Biochemist: Which surface of the target does this minibinder cover? The target is the endoribonuclease YbeY from the Patescibacteria group.

Target sequence: MRIEFYYLPKSINLDFLKKVIGIVLREEKKIDSEINVIFLSKRQIEKLNFNYRKKQESTDVLSFKADNQFSTEDRNYLGELVVCFPYIKDNAKQFEQSLKKELASVLIHGVLHLLGYNHEIRGKDSKIMMAKQEKYLLII

Starting binder: QRVFDFTDEEQIELLEVLAEIIEEALSGEEDDDDDDDDDEAEYSPEELERAARRLRRQLRALKRRRRRR

Modelled complex:
Amino acid sequence: MRIEFYYLPKSINLDFLKKVIGIVLREEKKIDSEINVIFLSKRQIEKLNFNYRKKQESTDVLSFKADNQFSTEDRNYLGELVVCFPYIKDNAKQFEQSLKKELASVLIHGVLHLLGYNHEIRGKDSKIMMAKQEKYLLII
Amino acid sequence: QRVFDFTDEEQIELLEVLAEIIEEALSGEEDDDDDDDDDEAEYSPEELERAARRLRRQLRALKRRRRRR
């Protein structure tokens, strides 16, 4: 697997995040996957929020699925996870959870979405995705 | 925790902004004080260049997909 992290906050252990993502990819039989994980500063998030639809409540991560149909270089590339670090920090404080655990939860959710799981209201897929998220959180 | 599915247009717009953010970091065009984040990150220019190239390749693929008839 090939996981690249950009703007990783200094307080976060890189090896832990690789372990979290690695568990999901291994269990989903996608261990050869590539993902870019991009942490944004507050200023950078403001740039994205200004251009986004302005409906950001309950969103801690943006997941951009790759289109690999015509590229051999990107054949195993799943896409990008853009992590909204200030929101994760706020949620961890608000619910008195460790930042590490909140971040792991967000990453697992994002990776499952990159793998094609859908959390739409009308779908049994939403139940499957939530069950997998709970399972993987227990392993870590 | 919810992740939204983007339309092709929304994803293109957002990825263009993201690519610009990465490319600004490469050029050293950071604004003034860094008081907006107390957890400063470290990065390699090589890694950022690779990320920017990946993003622009994805943008081209999405724009091609959008033109399907």
């Amino acid at each position: 697997m090939r996981i690249e992290f950009y703007y990783l906050p200094k307080s976060i252990n890189l090896d832990f995040l690789k372990k979290v993502i690695g568990i999901v990819l291994r269990e989903e039989k996608k261990i050869d996957s590539e993902i870019n994980v991009i942490f944004l500063s507050k200023r950078q998030i403001e740039k994205l929020n200004f251009n986004y639809r302005k409906k950001q409540e309950s969103t801690d991560v943006l997941s951009f699925k790759a289109d690999n149909q015509f590229s051999t270089e990107d054949r195993n590339y799943l896409g990008e996870l853009v992590v909204c670090f200030p929101y994760i920090k706020d949620n961890a404080k608000q619910f008195e959870q460790s930042l590490k655990k909140e971040l792991a939860s967000v990453l697992i959710h994002g990776v499952l979405h990159l793998l094609g799981y859908n959390h739409e209201i009308r779908g049994k897929d939403s139940k499957i995705m939530m069950a997998k998220q709970e399972k993987y959180l227990l392993i870590i | 925790q919810r992740v939204f599915d983007f339309t092709d247009e929304e994803q293109i717009e957002l990825l263009e902004v993201l690519a610009e953010i990465i490319e600004e970091a490469l050029s050293g065009e950071e604004d003034d004080d860094d008081d907006d984040d107390d957890d400063e990150a470290e990065y390699s220019p090589e890694e950022l260049e690779r990320a920017a190239r990946r993003l622009r390749r994805q943008l081209r693929a999405l724009k091609r997909r959008r033109r399907r008839r």

Structural biologist: A broad one. The binder's opening loop lies against target H109 and H113, and its first helix covers a largely nonpolar patch around target L48 and F64. An acidic loop leads past target Y7 to the second helix, whose arginines meet target carboxylates such as E34, D67 and D74. None of these binders has been made or tested; structures and binding effects alike are predictions.

Biochemist: Would you keep or drop Y to Q at position 43?

Structural biologist: Keep it; predicted binding improves, making it the running best. The loop tyrosine packs against target Y7, while glutamine reaches both Y6 and Y7. Binder D39 also gains hydrogen bonds to the backbone of target K10 and S11. The slimmer side chain may let the loop settle closer.

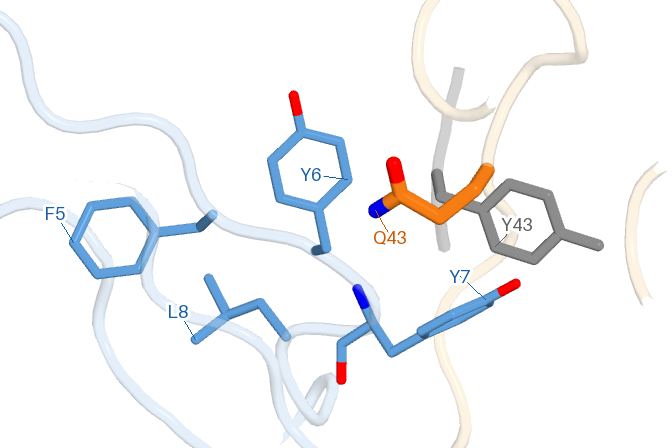
Y to Q at position 43 beside target Y6 and Y7, with the old side chain gray, the new one orange and target residues blue. The close-ups each come from a single predicted structure, whose polar contacts are dashed; a bond that most other predictions lack is treated as absent in the text.

Biochemist: What is the expected affinity change for A to S at position 41?

Structural biologist: None to speak of. This loop alanine only grazes target Y7 and L8. Serine hydrogen-bonds to the L8 backbone, but that may merely replace bonds to water.

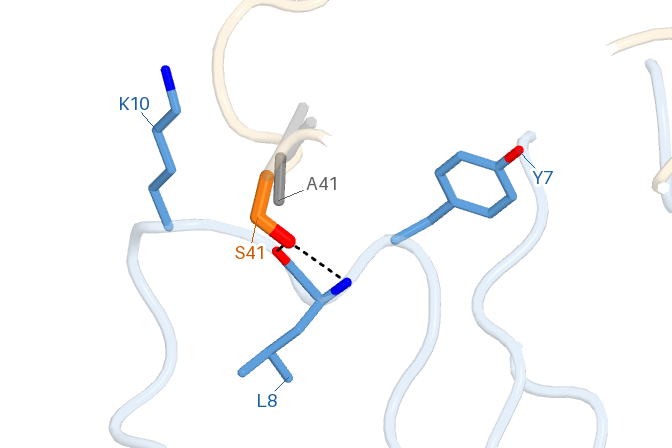
A to S at position 41, with target Y7, L8 and K10.

Biochemist: Does a variant with I to A at position 21, D to E at 31 and D to A at 39 gain or lose affinity?

Structural biologist: It loses predicted affinity, so the running best stands. In the first helix, A21 keeps target Q44 but gives up L40 and K47. In the loop, E31 preserves the salt bridge to target R43, while A39 holds target K10 but loses P9 and S11. Thinner contact could explain the loss, though no single substitution can be blamed.

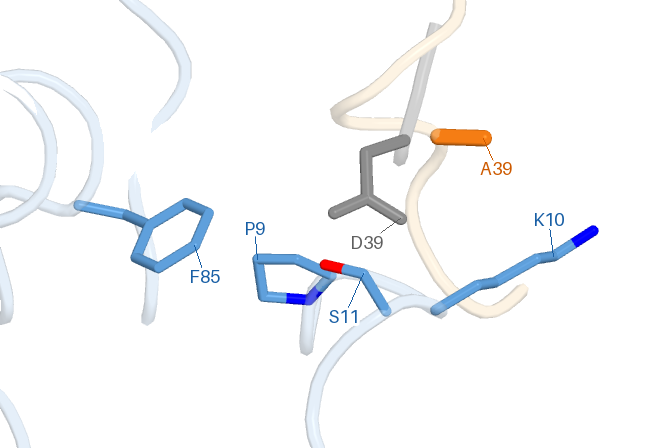
D to A at position 39, with target P9, K10 and S11.

Biochemist: Keep or drop A to I at position 41?

Structural biologist: Either way; predicted binding doesn't shift. Isoleucine packs against target L8 and pairs with its backbone, while binder D39 loses some hydrogen bonds to target K10 and S11. The changes may cancel, and alanine stays.

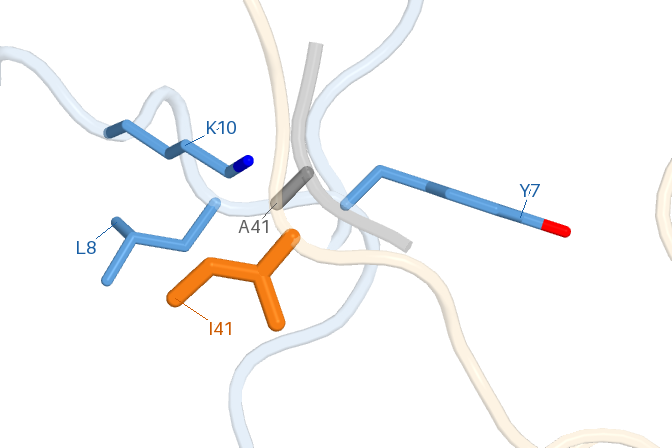
A to I at position 41, with target Y7, L8 and K10.

Biochemist: What affinity change is expected for R to I at position 65?

Structural biologist: Hardly any. Late in the second helix, arginine forms a salt bridge with target D67. Isoleucine trades that for packing against D67 and F70, apparently an even exchange.

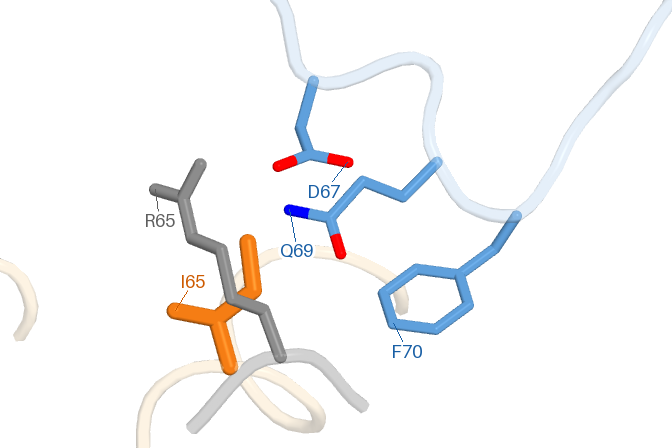
R to I at position 65, with target D67 and F70.

Biochemist: Does D to N at position 5 gain or lose against the running best?

Structural biologist: Neither, in the predictions. In the opening loop, neutral asparagine loses aspartate's salt bridge to target K65 but retains the hydrogen bond to H113. The charge seems dispensable.

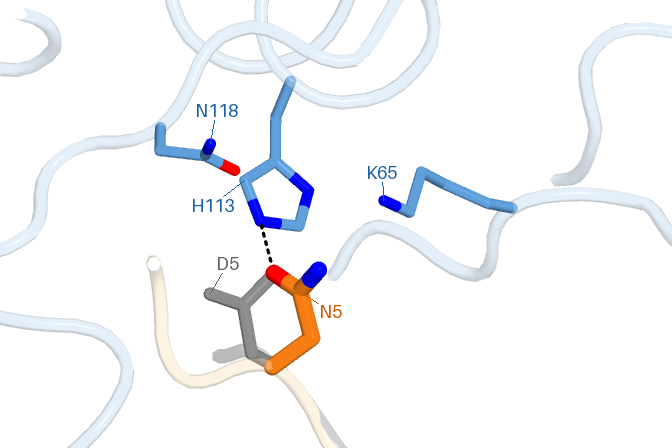
D to N at position 5, with target K65 and H113.

Biochemist: Would you keep V to D at position 3, D to E at 39 and L to V at 48 together?

Structural biologist: Either way; modelled binding holds level, and they aren't carried forward. In the opening loop, D3 keeps target H113 but loses H109. The shorter V48, in the second helix, pulls back from target Y7. E39 trades target P9 and S11 for a salt bridge to K10. Gains and losses could be masking each other.

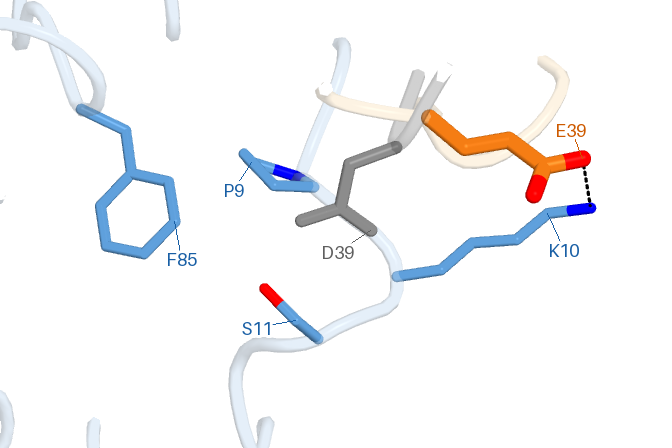
D to E at position 39, with target P9, K10 and S11.

Biochemist: What do you expect for affinity with F to M at position 6, L to M at 15 and I to Q at 22?

Structural biologist: A predicted decrease, so they're dropped. Both methionines still touch target F64, M6 adds Y52, and Q22 is as distant from target Y7 and I38 as isoleucine is. Binder D39 loses some contacts, but the contacts offer no clear explanation. Flexible methionines may fit against F64 less snugly.

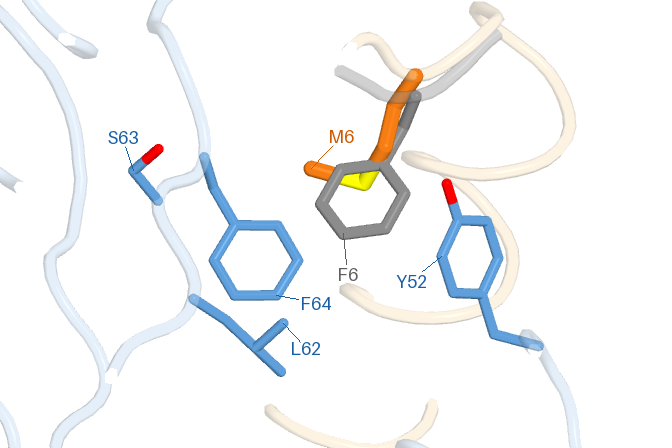
F to M at position 6, with target Y52 and F64.

Biochemist: Does R to E at position 2 gain or lose affinity?

Structural biologist: Neither gain nor loss is predicted. Reversing the charge removes a salt bridge to target E57, leaving glutamate just brushing S58 and H109. A pair so near the chain's end probably contributes little.

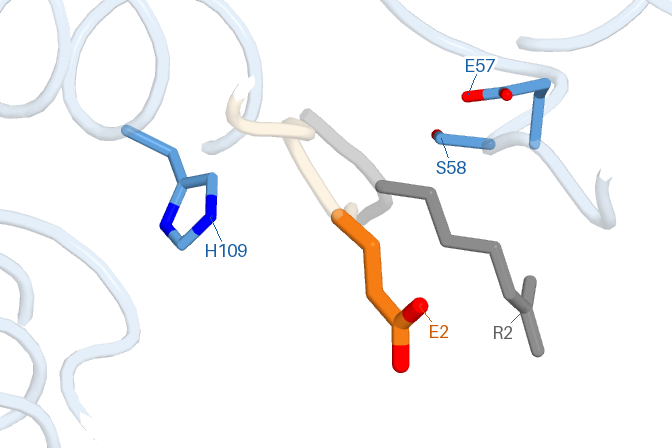
R to E at position 2, with target E57, S58 and H109.

Biochemist: Keep or drop E to N at position 10, L to Q at 55 and R to K at 68?

Structural biologist: Drop them; predicted binding suffers badly. In the running best, these helical residues pack against target Y52, E80 and F70 respectively. The variant cannot be placed reliably, so its contacts are unknown. Making L55 polar could disturb the second helix's seating, but any of the three might be responsible.

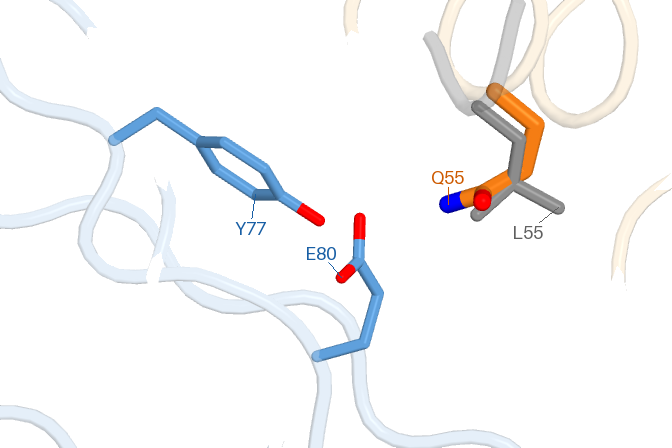
L to Q at position 55, with the variant laid onto the earlier design's pose beside target Y77 and E80.

Biochemist: What is the expected affinity change for F to Y at position 4, L to I at 18 and A to S at 51?

Structural biologist: A large decrease, so none is kept. Residue 4, already marginal, finds no stable contact. In the first helix, I18 shifts from target I38 to F64 while keeping V82. S51, in the second, still touches target Y6. Meanwhile, binder F6 leaves target F64, and binder Q11 loses its hydrogen bond to the target K65 backbone. That rearrangement may be the cost, though its source isn't isolated.

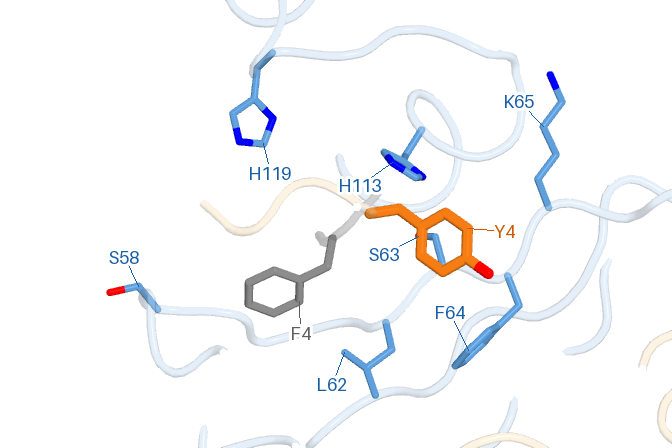
F to Y at position 4, with target S63, F64 and H113.

Biochemist: Does E to V at position 40 gain or lose affinity?

Structural biologist: It gains predicted affinity and becomes the running best. The loop glutamate hardly reaches the target, whereas valine packs against Y7, L8 and P9. Binder D38 picks up target F85 and a salt bridge to K89, although binder D39 loses some hydrogen bonds. A compact nonpolar group probably suits this spot better than a carboxylate, which prefers water.

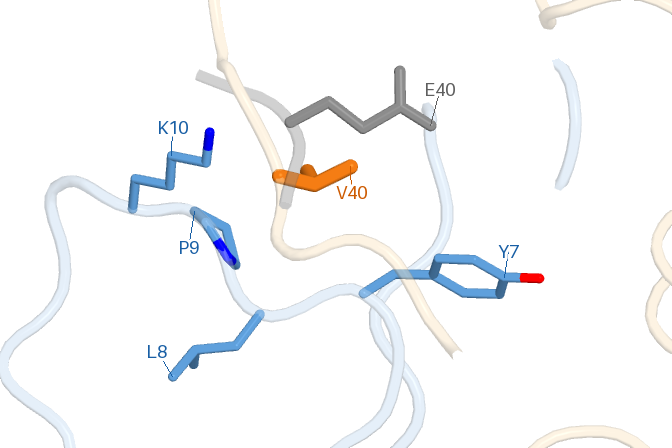
E to V at position 40, with target Y7, L8 and P9.

Biochemist: On this background, would you keep D to N at position 5?

Structural biologist: Either way; predicted binding again doesn't move, so aspartate stays. This time asparagine loses the hydrogen bond to target H113 and replaces the K65 salt bridge with a hydrogen bond. Either polar side chain seems adequate.

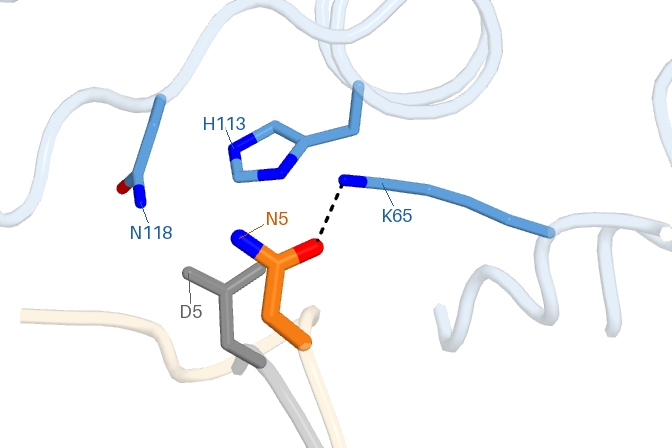
D to N at position 5, with target K65 and H113.

Biochemist: What affinity change is expected for I to H at position 21?

Structural biologist: Nothing appreciable. Histidine keeps target Q44 and loses L40 and K47, just as alanine does, while binder I22 gains target Y7. So those lost contacts may not explain why the earlier variant containing A21 falls behind.

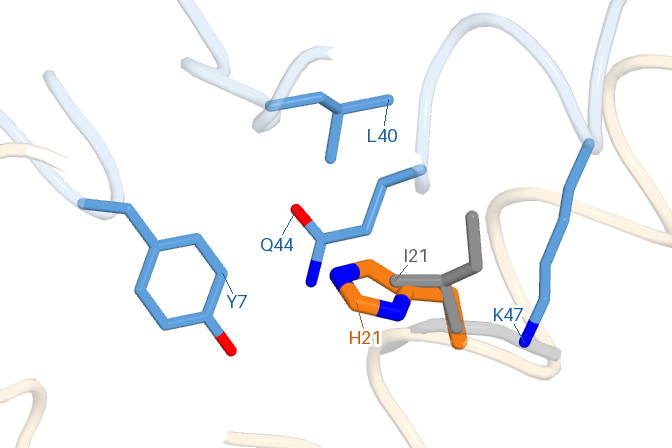
I to H at position 21, with target L40, Q44 and K47.

Biochemist: Does V to P at position 40 gain or lose against the running best?

Structural biologist: Neither is predicted, and valine stays. Proline packs against target Y7 but gives up L8 and P9. Valine's advantage over glutamate may therefore lie in covering Y7 or shedding the charge, which proline also does.

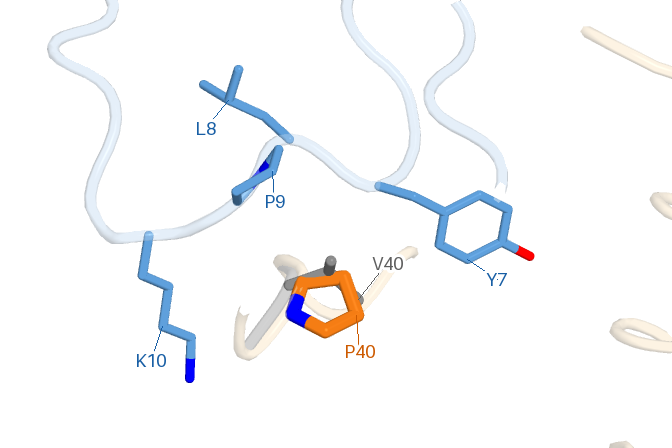
V to P at position 40, with target Y7, L8 and P9.

Biochemist: Keep or drop L to M at position 14, D to P at 34 and A to L at 51?

Structural biologist: Keep them; predicted binding improves, giving a new running best. In the first helix, M14 retains target L48 and F64 and extends to F50 and L62. In the second, L51 reaches beyond target Y6 to N36 and I38. In the loop, P34 loses a hydrogen bond to the target R43 backbone and has no lasting contact. Binder L18 also leaves target I38 and V82. Fuller nonpolar packing at 14 and 51 plausibly outweighs those losses, but the credit belongs to the set.

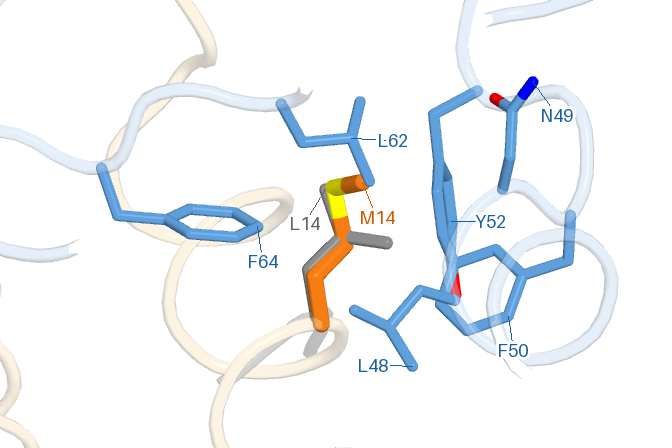
L to M at position 14, with target L48, F50, L62 and F64.

Biochemist: What is the expected affinity change for E to I at position 13?

Structural biologist: Essentially none. This first-helix glutamate hydrogen-bonds to target Y52, and isoleucine packs against it instead. Tyrosine offers both a hydroxyl and a ring, which may be why either serves.

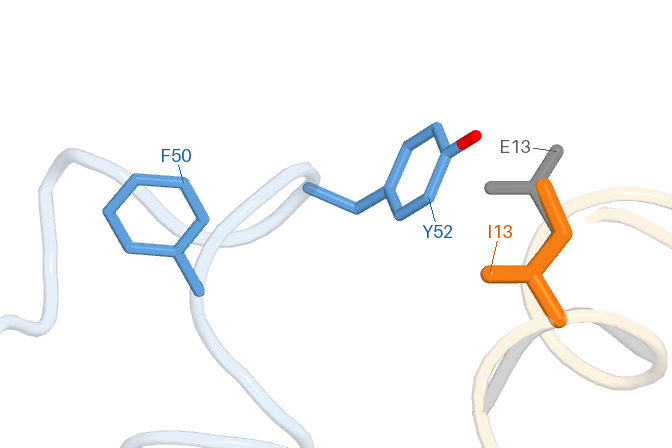
E to I at position 13, with target F50 and Y52.

Biochemist: Does D to E at position 39, by itself, gain or lose affinity?

Structural biologist: Neither, by prediction, so aspartate stays. Both residues pack against target K10 and pair with its backbone. The longer glutamate adds a salt bridge there, but binder D5 loses its bridge to target K65, perhaps offsetting it.

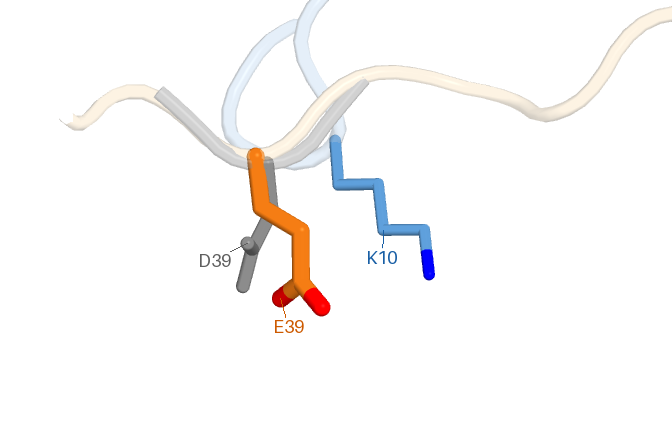
D to E at position 39, with target K10.

Biochemist: Which design is best overall?

Structural biologist: The one combining Y to Q at position 43, E to V at 40, L to M at 14, D to P at 34 and A to L at 51. Its predicted binding is far better than the starting binder's, and its interface is modelled with confidence.

Final binder: QRVFDFTDEEQIEMLEVLAEIIEEALSGEEDDDPDDDDDVAEQSPEELERLARRLRRQLRALKRRRRRR

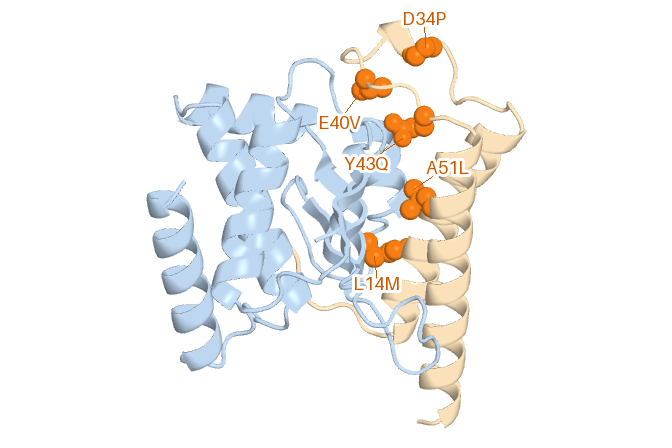
The final complex, with the target pale blue, the binder pale orange and side chains that differ from the start as orange spheres.

Biochemist: So what does this target want from a binder?

Structural biologist: The predictions favor close nonpolar coverage. Binder F6, M14 and L15, with Q11 alongside, surround target F64, and L51 lies against target Y6, N36 and I38, though the gains at 14 and 51 are seen only together with P34. The clearest individual preferences face target Y7: glutamine over tyrosine at binder position 43, and compact, nonpolar valine or proline over glutamate at 40.

Along the second helix, binder R50, R54 and R57 meet target carboxylates, although their importance is untested. The salt bridges at binder positions 2, 5 and 65 look expendable, adding one at 39 brings no predicted gain, and positions 13 and 41 accept polar or nonpolar side chains.

The predictions argue against combinations that pull binder F6 off target F64, put polar residues at 51 or 55, or trim both 21 and 39 to alanine. Those warnings come from grouped substitutions, so none is pinned to a single position.